The target is large ribosomal subunit protein bL28 from Phenylobacterium zucineum: MSRRCEITGVGPMVGHNVSHSNIKTKRRFMPNLTKVTVLSDALGQNVTLRVTNAALRTVDAKGGLDAVLLKARDEVLSPRALKIKRQIKAKLAEQPAA

The starting binder is an antibody Fv: VH: QVQLVQSGAEVKKPGASVKVSCKASGYTFTDYGISWVRQAPGQGLEWMGWIFSDYDLTSYNQKLQGRVTMTTDTSTSTAYMELRSLRSDDTAVYYCARFTLGRGMTMDYWGQGTLVTVSS VL: DIVMTQSPDSLAVSLGERATINCKSSQSLTKRNSGNNYVTWYQQKPGQPPKLLIYWTSRRASGVPDRFSGSGSGTDFTLTISSLQAEDVAVYYCQSRYGGPFTFGQGTKLEIK

Predicted structure:
């Protein structure tokens, strides 16, 4: 189970709760991830990724997955999302077959 | 409201070059590509290529044999298409269109067209 | 080499009657992509640039009247105008989403009979 959004890289954060006695305790803040299936128009295929609701809203606002992946920095994408981005780039550069 | 406004008609001689501009407004320029399509008189549509400025991604129709260059200036939200070594059969109306990767990879808004006439 | 072939090349239809335009790909786009095939339809009225009409085979673009519908799968796709209006006189183009260069059909000229 991935702990990070596959599109934005948002993942677990460590912080502190402060009690009345001013004692700090470690706390892990988990992002809310949803498994979503979205169409890649360039690939003509459905793609399943685990993403935050914020990332999903961005996909909806940009009219699809492909534009979001192409705009994302490679280092924040999951290995699976980066592979899909590379497939989209290759598809978009493809000439009609003779 | 999305608008694409192209530069004016051009008359050129064979062997010259032409550069058509396409100024976009009403949307975030870097969120979309620009596609170029031409239409010879009485003929159908011929895709020339497209460019995504933000992704450094350009693709050209192989039939144009490296005679075309597409560029953008994001500071002015303007796309350019340059066609070199013009021939008489390059006479056409040249369109720019906003290219979206969503909704089946479509050209959803089109410029008014630029007539380029190539004659001796 | 995928070719999009439209039929007929032209047709004349009486006002209020049904017009049907076919678009056929030379190879199944499903076999080539292992995914869904989608066709896009454009309308080009005389003296105007093309206009997006239908995407994802059957979805109307914004502002397109519901007398326009699209259908099809595999290699065979259809644009239907259920009740032809005078303003529907245009050339209609189908287009494949495949690859970098988009493949347009040759166009179908629609006229009033």
């Amino acid at each position: 189970m991935s702990r990070r959004c596959e599109i934005t890289g948002v993942g677990p954060m460590v912080g502190h709760n402060v009690s009345h006695s001013n004692i700090k305790t470690k706390r892990r803040f988990m992002p809310n991830l949803t498994k979503v299936t979205v169409l890649s128009d360039a690939l003509g295929q459905n793609v399943t990724l685990r993403v935050t609701n914020a990332a999903l809203r961005t996909v909806d606002a940009k009219g699809g997955l492909d534009a979001v992946l192409l705009k994302a920095r490679d280092e924040v994408l999951s290995p699976r999302a980066l592979k899909i981005k590379r497939q989209i780039k290759a598809k978009l550069a493809e000439q009609p077959a003779a | 409201q999305v608008q694409l406004v192209q530069s004016g008609a051009e008359v050129k001689k064979p062997g010259a070059s032409v550069k058509v501009s396409c100024k976009a407004s009403g949307y975030t320029f870097t969120d979309y590509g620009i596609s170029w399509v031409r239409q010879a008189p009485g003929q159908g549509l011929e895709w020339m290529g497209w460019i995504f400025s933000d992704y450094d991604l350009t693709s050209y129709n192989q039939k144009l044999q490296g005679r075309v260059t597409m560029t953008t200036d994001t500071s002015t939200s303007t796309a350019y298409m340059e066609l070199r070594s013009l021939r008489s059969d390059d006479t056409a109306v040249y369109y720019c269109a906003r290219f979206t990767l969503g909704r089946g990879m479509t050209m959803d808004y089109w410029g008014q067209g630029t007539l380029v006439t190539v004659s001796s | 080499d995928i070719v999009m072939t439209q039929s007929p090349d032209s047709l004349a239809v009486s006002l209020g009657e049904r017009a049907t335009i076919n678009c056929k790909s030379s190879q199944s786009l499903t076999k080539r992509n292992s995914g869904n095939n989608y066709v896009t339809w454009y309308q080009q009225k005389p003296g105007q640039p093309p206009k997006l009409l239908i995407y994802w085979t059957s979805r109307r673009a914004s502002g397109v009247p519901d007398r326009f519908s699209g259908s099809g799968s595999g290699t065979d796709f259809t644009l239907t105008i259920s009740s032809l209006q005078a303003e529907d006189v245009a050339v209609y183009y189908c287009q494949s989403r495949y690859g970098g260069p988009f493949t347009f059909g040759q166009g179908t000229k629609l006229e009033i009979k």

The site spans target L39 to Q45, including acidic D41, a loop and helix from K62 to K71, and the stretch from K89 to the tail. Numbering is sequential along each chain. All structures and binding effects here are computed, not measured. Each candidate is built on and compared with the template, the best design so far.

## Candidate 1

Heavy-chain M105A + light-chain Y98F makes predicted binding much weaker. The methionine rests against target D41 and A42, the tyrosine against K91. Alanine may leave a gap, but the candidate cannot be placed reliably, and neither change can be singled out.

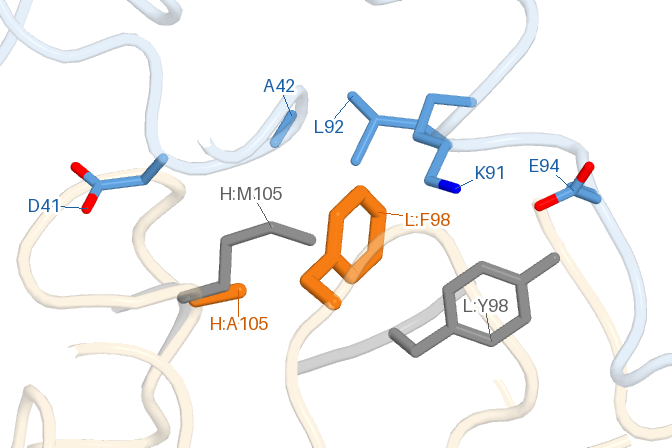
Heavy-chain M105A + light-chain Y98F overlaid on the template pose, with old side chains gray, new ones orange and target residues, including D41, A42 and K91, blue. Throughout, dashed lines are the polar contacts of just the one model drawn; the text follows the consensus of the predictions, so the two can differ.

## Candidate 2

Heavy-chain S59I + L101V is predicted to impair binding. Isoleucine reaches target A93, while valine keeps leucine's contacts with target D66, A67 and L92 and adds L70. These contacts do not explain the decline.

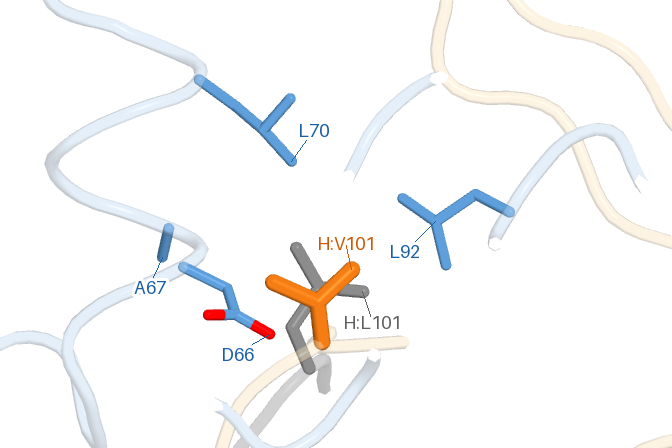
Heavy-chain L101V beside target D66, A67, L70 and L92.

## Candidate 3

With heavy-chain L101Y + G102D, the modelled interaction gets much weaker. The new pose is uncertain. Tyrosine may crowd leucine's place between target A67 and L92, and aspartate may be repelled by nearby target D41.

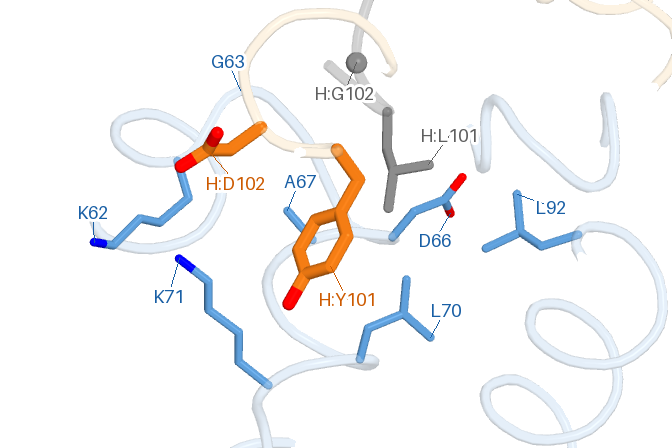
Heavy-chain L101Y + G102D near target G63, D66, A67 and L92.

## Candidate 4

Heavy-chain Y55Q + light-chain R32H leaves predicted binding about the same. Tyrosine's contacts with target A67, L70 and K71 disappear, but new ones may compensate, including a hydrogen bond from heavy-chain T30 to target K71. Light-chain position 32 has no stable partner either way.

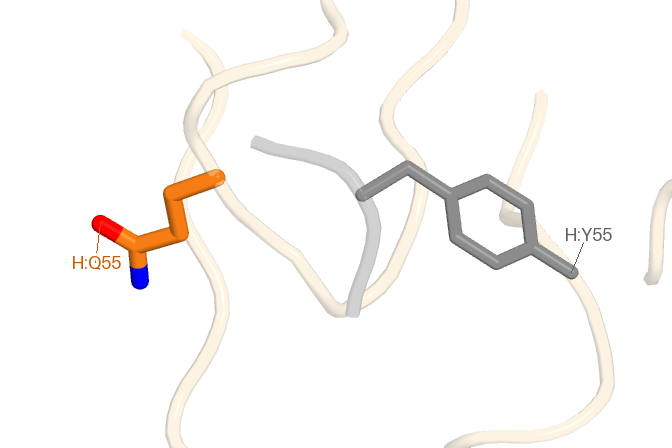
Heavy-chain Y55Q, with the template overlaid on the new pose.

## Candidate 5

Heavy-chain Y55F + light-chain N36S has little effect on predicted binding. Phenylalanine still lies against target L70 and K71, so tyrosine's hydrogen bond to the target A67 backbone looks dispensable. Serine preserves the backbone bond to target G44.

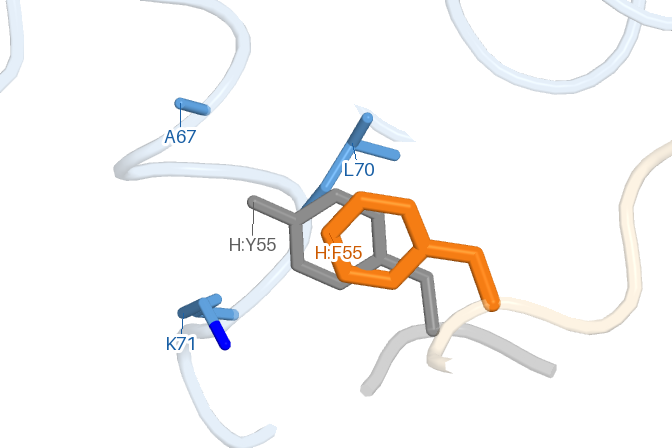
Heavy-chain Y55F beside target A67, L70 and K71.

## Candidate 6

Heavy-chain L101R + G104I is predicted to impair binding severely. No reliable pose emerges. Arginine brings charge to a largely nonpolar contact, and branched isoleucine may distort the loop where glycine's backbone bonds to target D41.

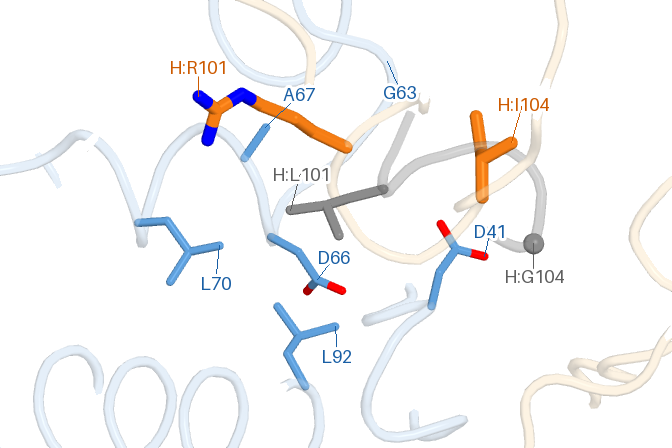
Heavy-chain L101R + G104I overlaid on the template pose near target D41, D66 and L92.

## Candidate 7

After heavy-chain S59T + light-chain Y38I, the modelled interaction is essentially unchanged. Where serine only grazes the target, threonine bonds to the L92 backbone and touches Q95. Isoleucine loses tyrosine's contact with target L39, so gain and loss may cancel.

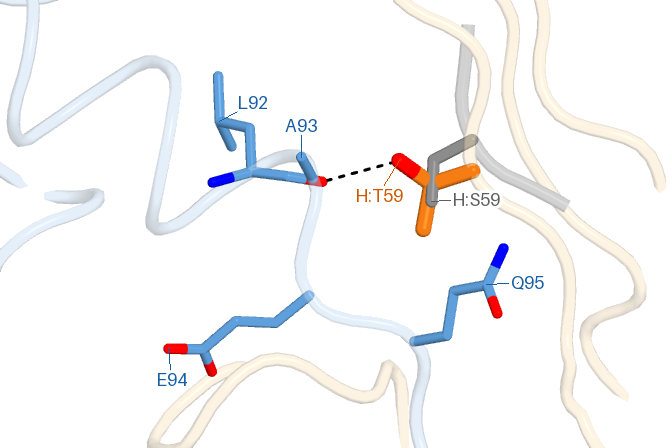
Heavy-chain S59T beside target L92 through Q95.

## Candidate 8

Predicted binding is weaker with heavy-chain D31Q + G102S. Neutral glutamine gives up aspartate's salt bridges to target K62 and K71. That is the likelier cause, since serine, like glycine, only brushes target D41 and G63.

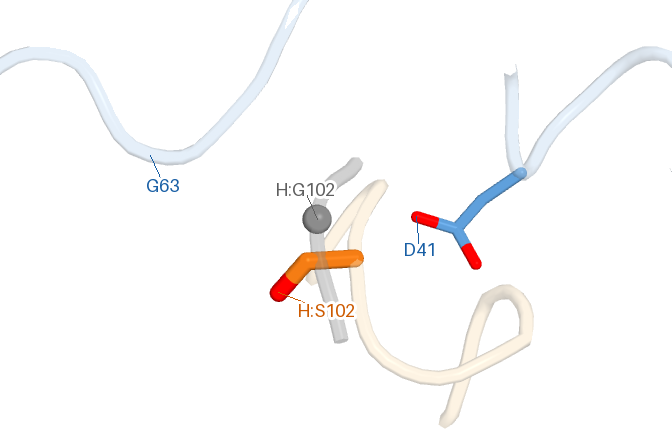
Heavy-chain G102S near target D41 and G63.

## Candidate 9

Heavy-chain T30S + L101R makes the modelled interaction far weaker. Threonine has only a glancing contact with target K71, so suspicion falls on replacing leucine with arginine, as in candidate 6. The pose is too uncertain to confirm this.

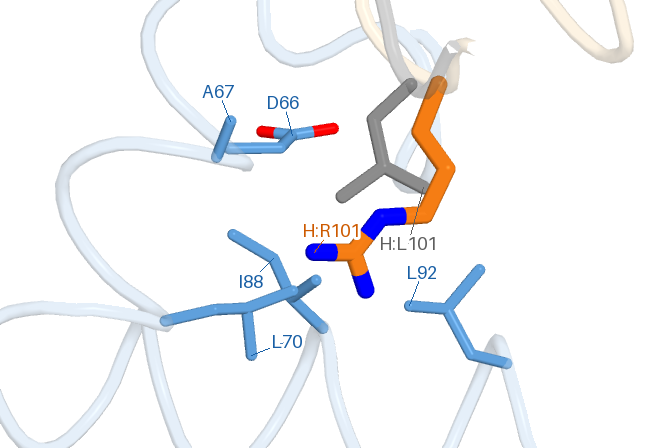
Heavy-chain L101R overlaid on the template pose near target D66, L70 and L92.

## Candidate 10

Light-chain N36S + G100K holds predicted binding roughly level. The backbone bond to target G44 is lost, and lysine merely skims target P96 and A97. A new hydrogen bond from heavy-chain W50 to the target L92 backbone may offset the loss.

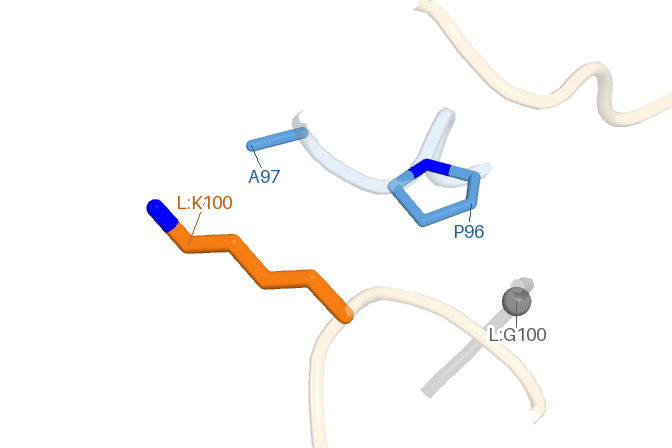
Light-chain G100K near target P96 and A97, with the template overlaid on the new pose.

## Candidate 11

With heavy-chain L101Y + light-chain Y98R, predicted binding is much weaker. The new contacts cannot be trusted. Tyrosine may again be too bulky for leucine's place, and arginine would bring like charge toward target K91.

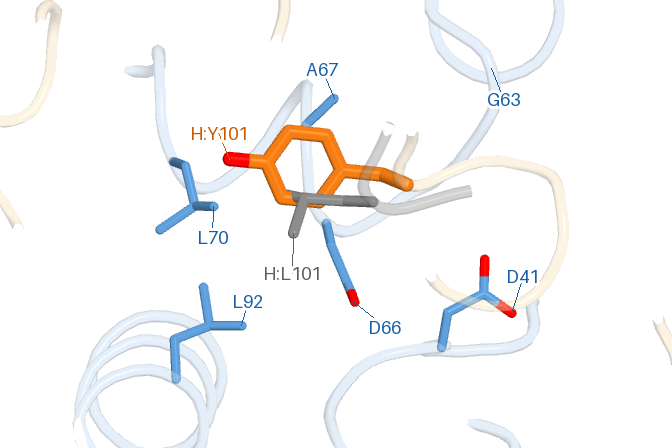
Heavy-chain L101Y near target D66, A67, L70 and L92.

## Candidate 12

Heavy-chain M105N + light-chain N33I weakens the modelled interaction. The pose is unresolved, but light-chain N33 is peripheral in the template. As in candidate 1, losing methionine's long, nonpolar reach to target D41 and A42 is a plausible cost.

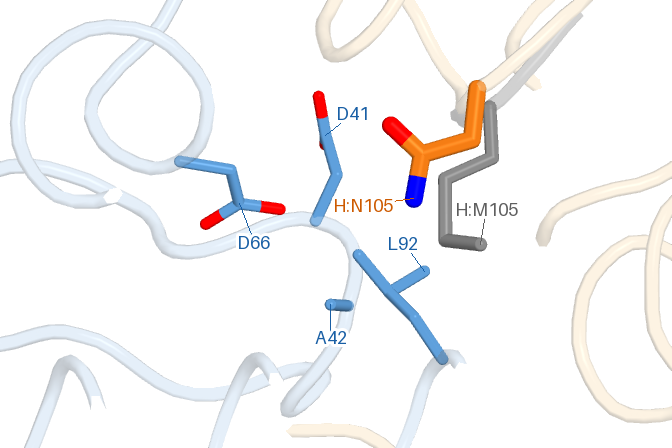
Heavy-chain M105N near target D41, A42 and L92.

## Candidate 13

Heavy-chain R103P + light-chain W56R is predicted to improve binding, and it replaces the starting design as the template. The new arginine keeps tryptophan's contact with target L39 and turns a hydrogen bond to target D41 into a salt bridge. Proline trades a backbone bond to target D41 for contact with G63. Charge pairing may drive the gain, though proline could also help by stiffening the loop.

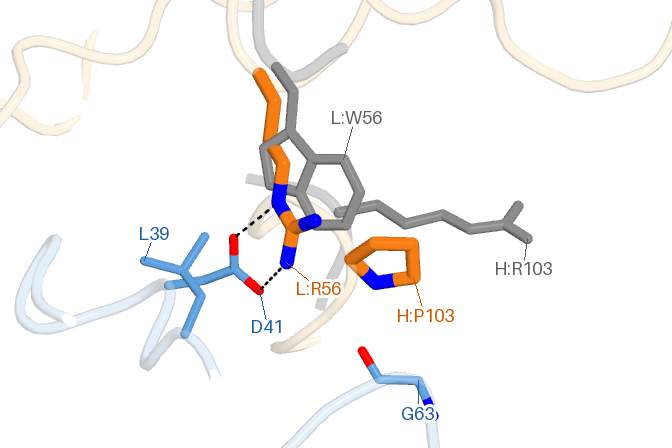
Heavy-chain R103P + light-chain W56R beside target L39, D41 and G63.

## Candidate 14

Heavy-chain L101F + G102Q gives weaker predicted binding. Yet phenylalanine keeps leucine's partners, and glutamine adds hydrogen bonds to the target backbone at L39, L65 and D66. Heavy-chain P103 does lose target G63. The larger ring may strain the fit, but the contacts leave the cause unclear.

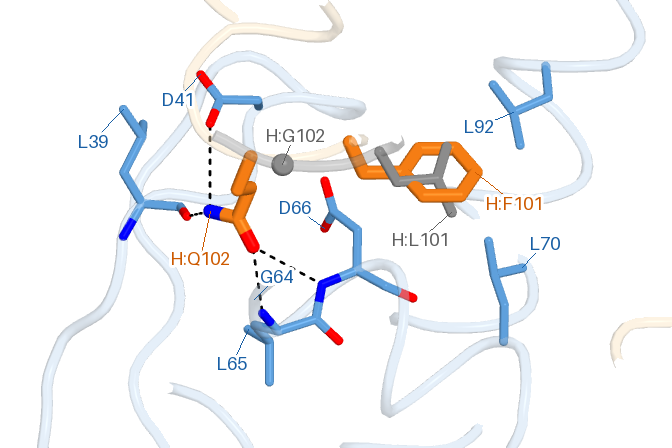
Heavy-chain L101F + G102Q near target L39, L65, D66 and L92.

## Candidate 15

With light-chain Y98F + P101R, the modelled interaction gets stronger, and both changes carry forward. Neither old residue holds the target steadily in the outgoing template. Now phenylalanine lies along target E94, Q95 and P96, arginine meets P96, and light-chain G100 forms a backbone bond with target L92. A better grip on the tail probably explains the gain.

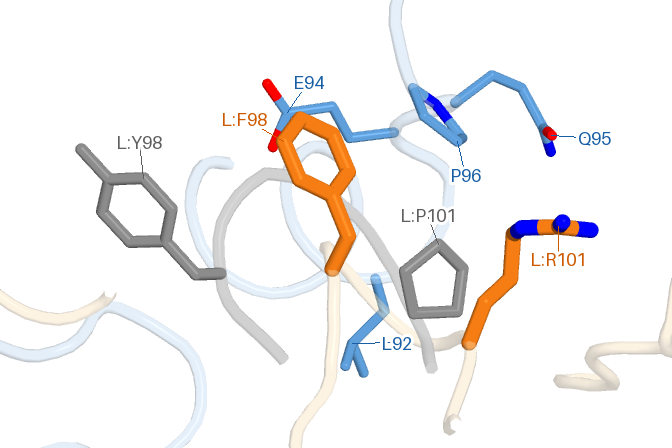
Light-chain Y98F + P101R beside target L92, E94, Q95 and P96.

## Candidate 16

Light-chain N36S + N37H makes little difference to predicted binding. Serine restores a backbone bond to target G44, and histidine sits loosely near target A42 and K91. As in candidate 10, that bond seems to matter little.

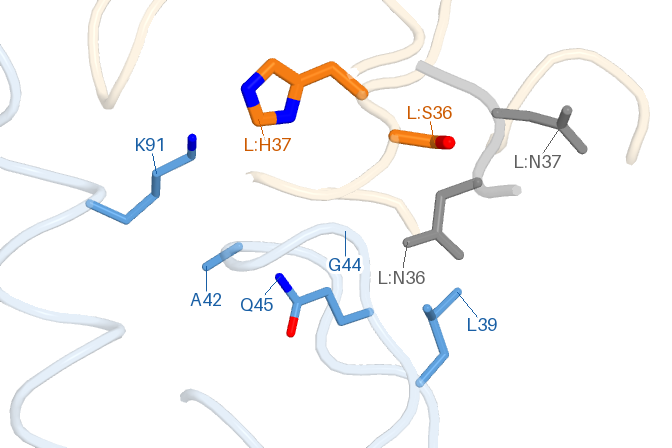
Light-chain N36S + N37H near target A42, G44 and K91.

## Candidate 17

Predicted binding is stronger with heavy-chain G102Q + light-chain R101V, which becomes the template. Where glycine offers almost nothing, glutamine hydrogen-bonds to target D41 and the backbone of L39, L65 and D66. Its amide both donates and accepts bonds, which suits exposed backbone. Valine keeps target P96 and adds Q95.

Glutamine makes the same backbone bonds in candidate 14, suggesting that heavy-chain L101F is the burden there, although the light chains also differ.

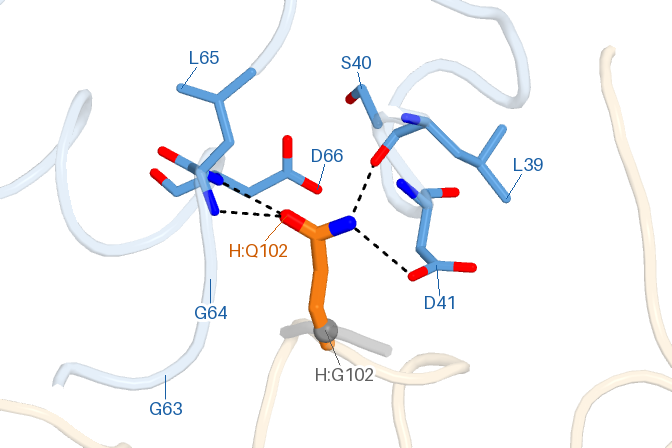
Heavy-chain G102Q among target L39, D41, L65 and D66.

## Candidate 18

Heavy-chain Q102Y + light-chain F98K is predicted to impair binding. Tyrosine loses glutamine's hydrogen bonds and touches only target G64. Lysine keeps target P96 but not Q95, and light-chain G100 loses its bond to target L92. Either change could be responsible.

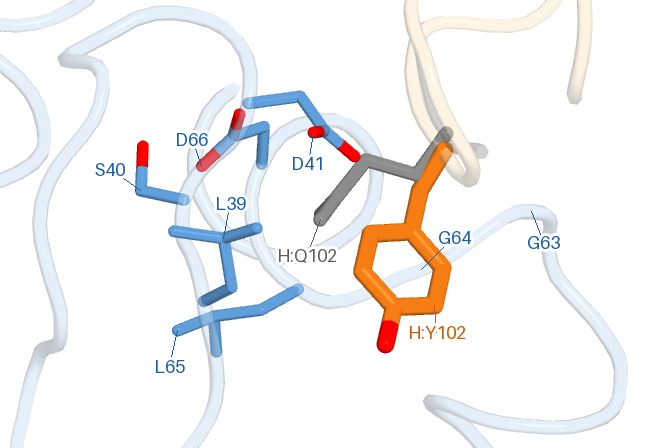
Heavy-chain Q102Y near target L39, D41, G64 and D66.

## What this target wants

Candidate 17 is the best design, with a confidently modelled interface and far stronger predicted binding than the start: VH: QVQLVQSGAEVKKPGASVKVSCKASGYTFTDYGISWVRQAPGQGLEWMGWIFSDYDLTSYNQKLQGRVTMTTDTSTSTAYMELRSLRSDDTAVYYCARFTLQPGMTMDYWGQGTLVTVSS VL: DIVMTQSPDSLAVSLGERATINCKSSQSLTKRNSGNNYVTWYQQKPGQPPKLLIYRTSRRASGVPDRFSGSGSGTDFTLTISSLQAEDVAVYYCQSRFGGVFTFGQGTKLEIK

It carries heavy-chain G102Q + R103P and light-chain W56R + Y98F + P101V.

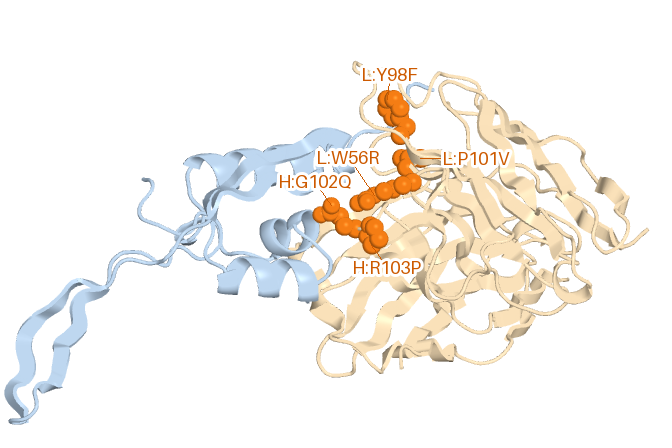
The final complex, with the target pale blue, the binder pale orange and changed side chains as orange spheres.

The predictions favor surrounding target D41 with complementary partners: a positive charge at light-chain 56, the backbone of heavy-chain G104, and a glutamine at heavy-chain 102 that also reaches the neighboring target backbone. Along the target's tail, they favor nonpolar light-chain F98 and V101 against Q95 and P96, with light-chain G100 supplying backbone bonds.

They also favor keeping three heavy-chain residues: acidic D31 for target K62 and K71, medium-sized hydrophobic L101 for target D66, A67 and L92, and long, flexible M105 for target D41, A42 and L92.

Every candidate that replaces heavy-chain L101 has weaker predicted binding, most sharply with arginine or tyrosine. Shortening heavy-chain M105, neutralizing D31 or putting tyrosine at 102 also looks best avoided. Because the changes all come in pairs, these single-position preferences remain inferences.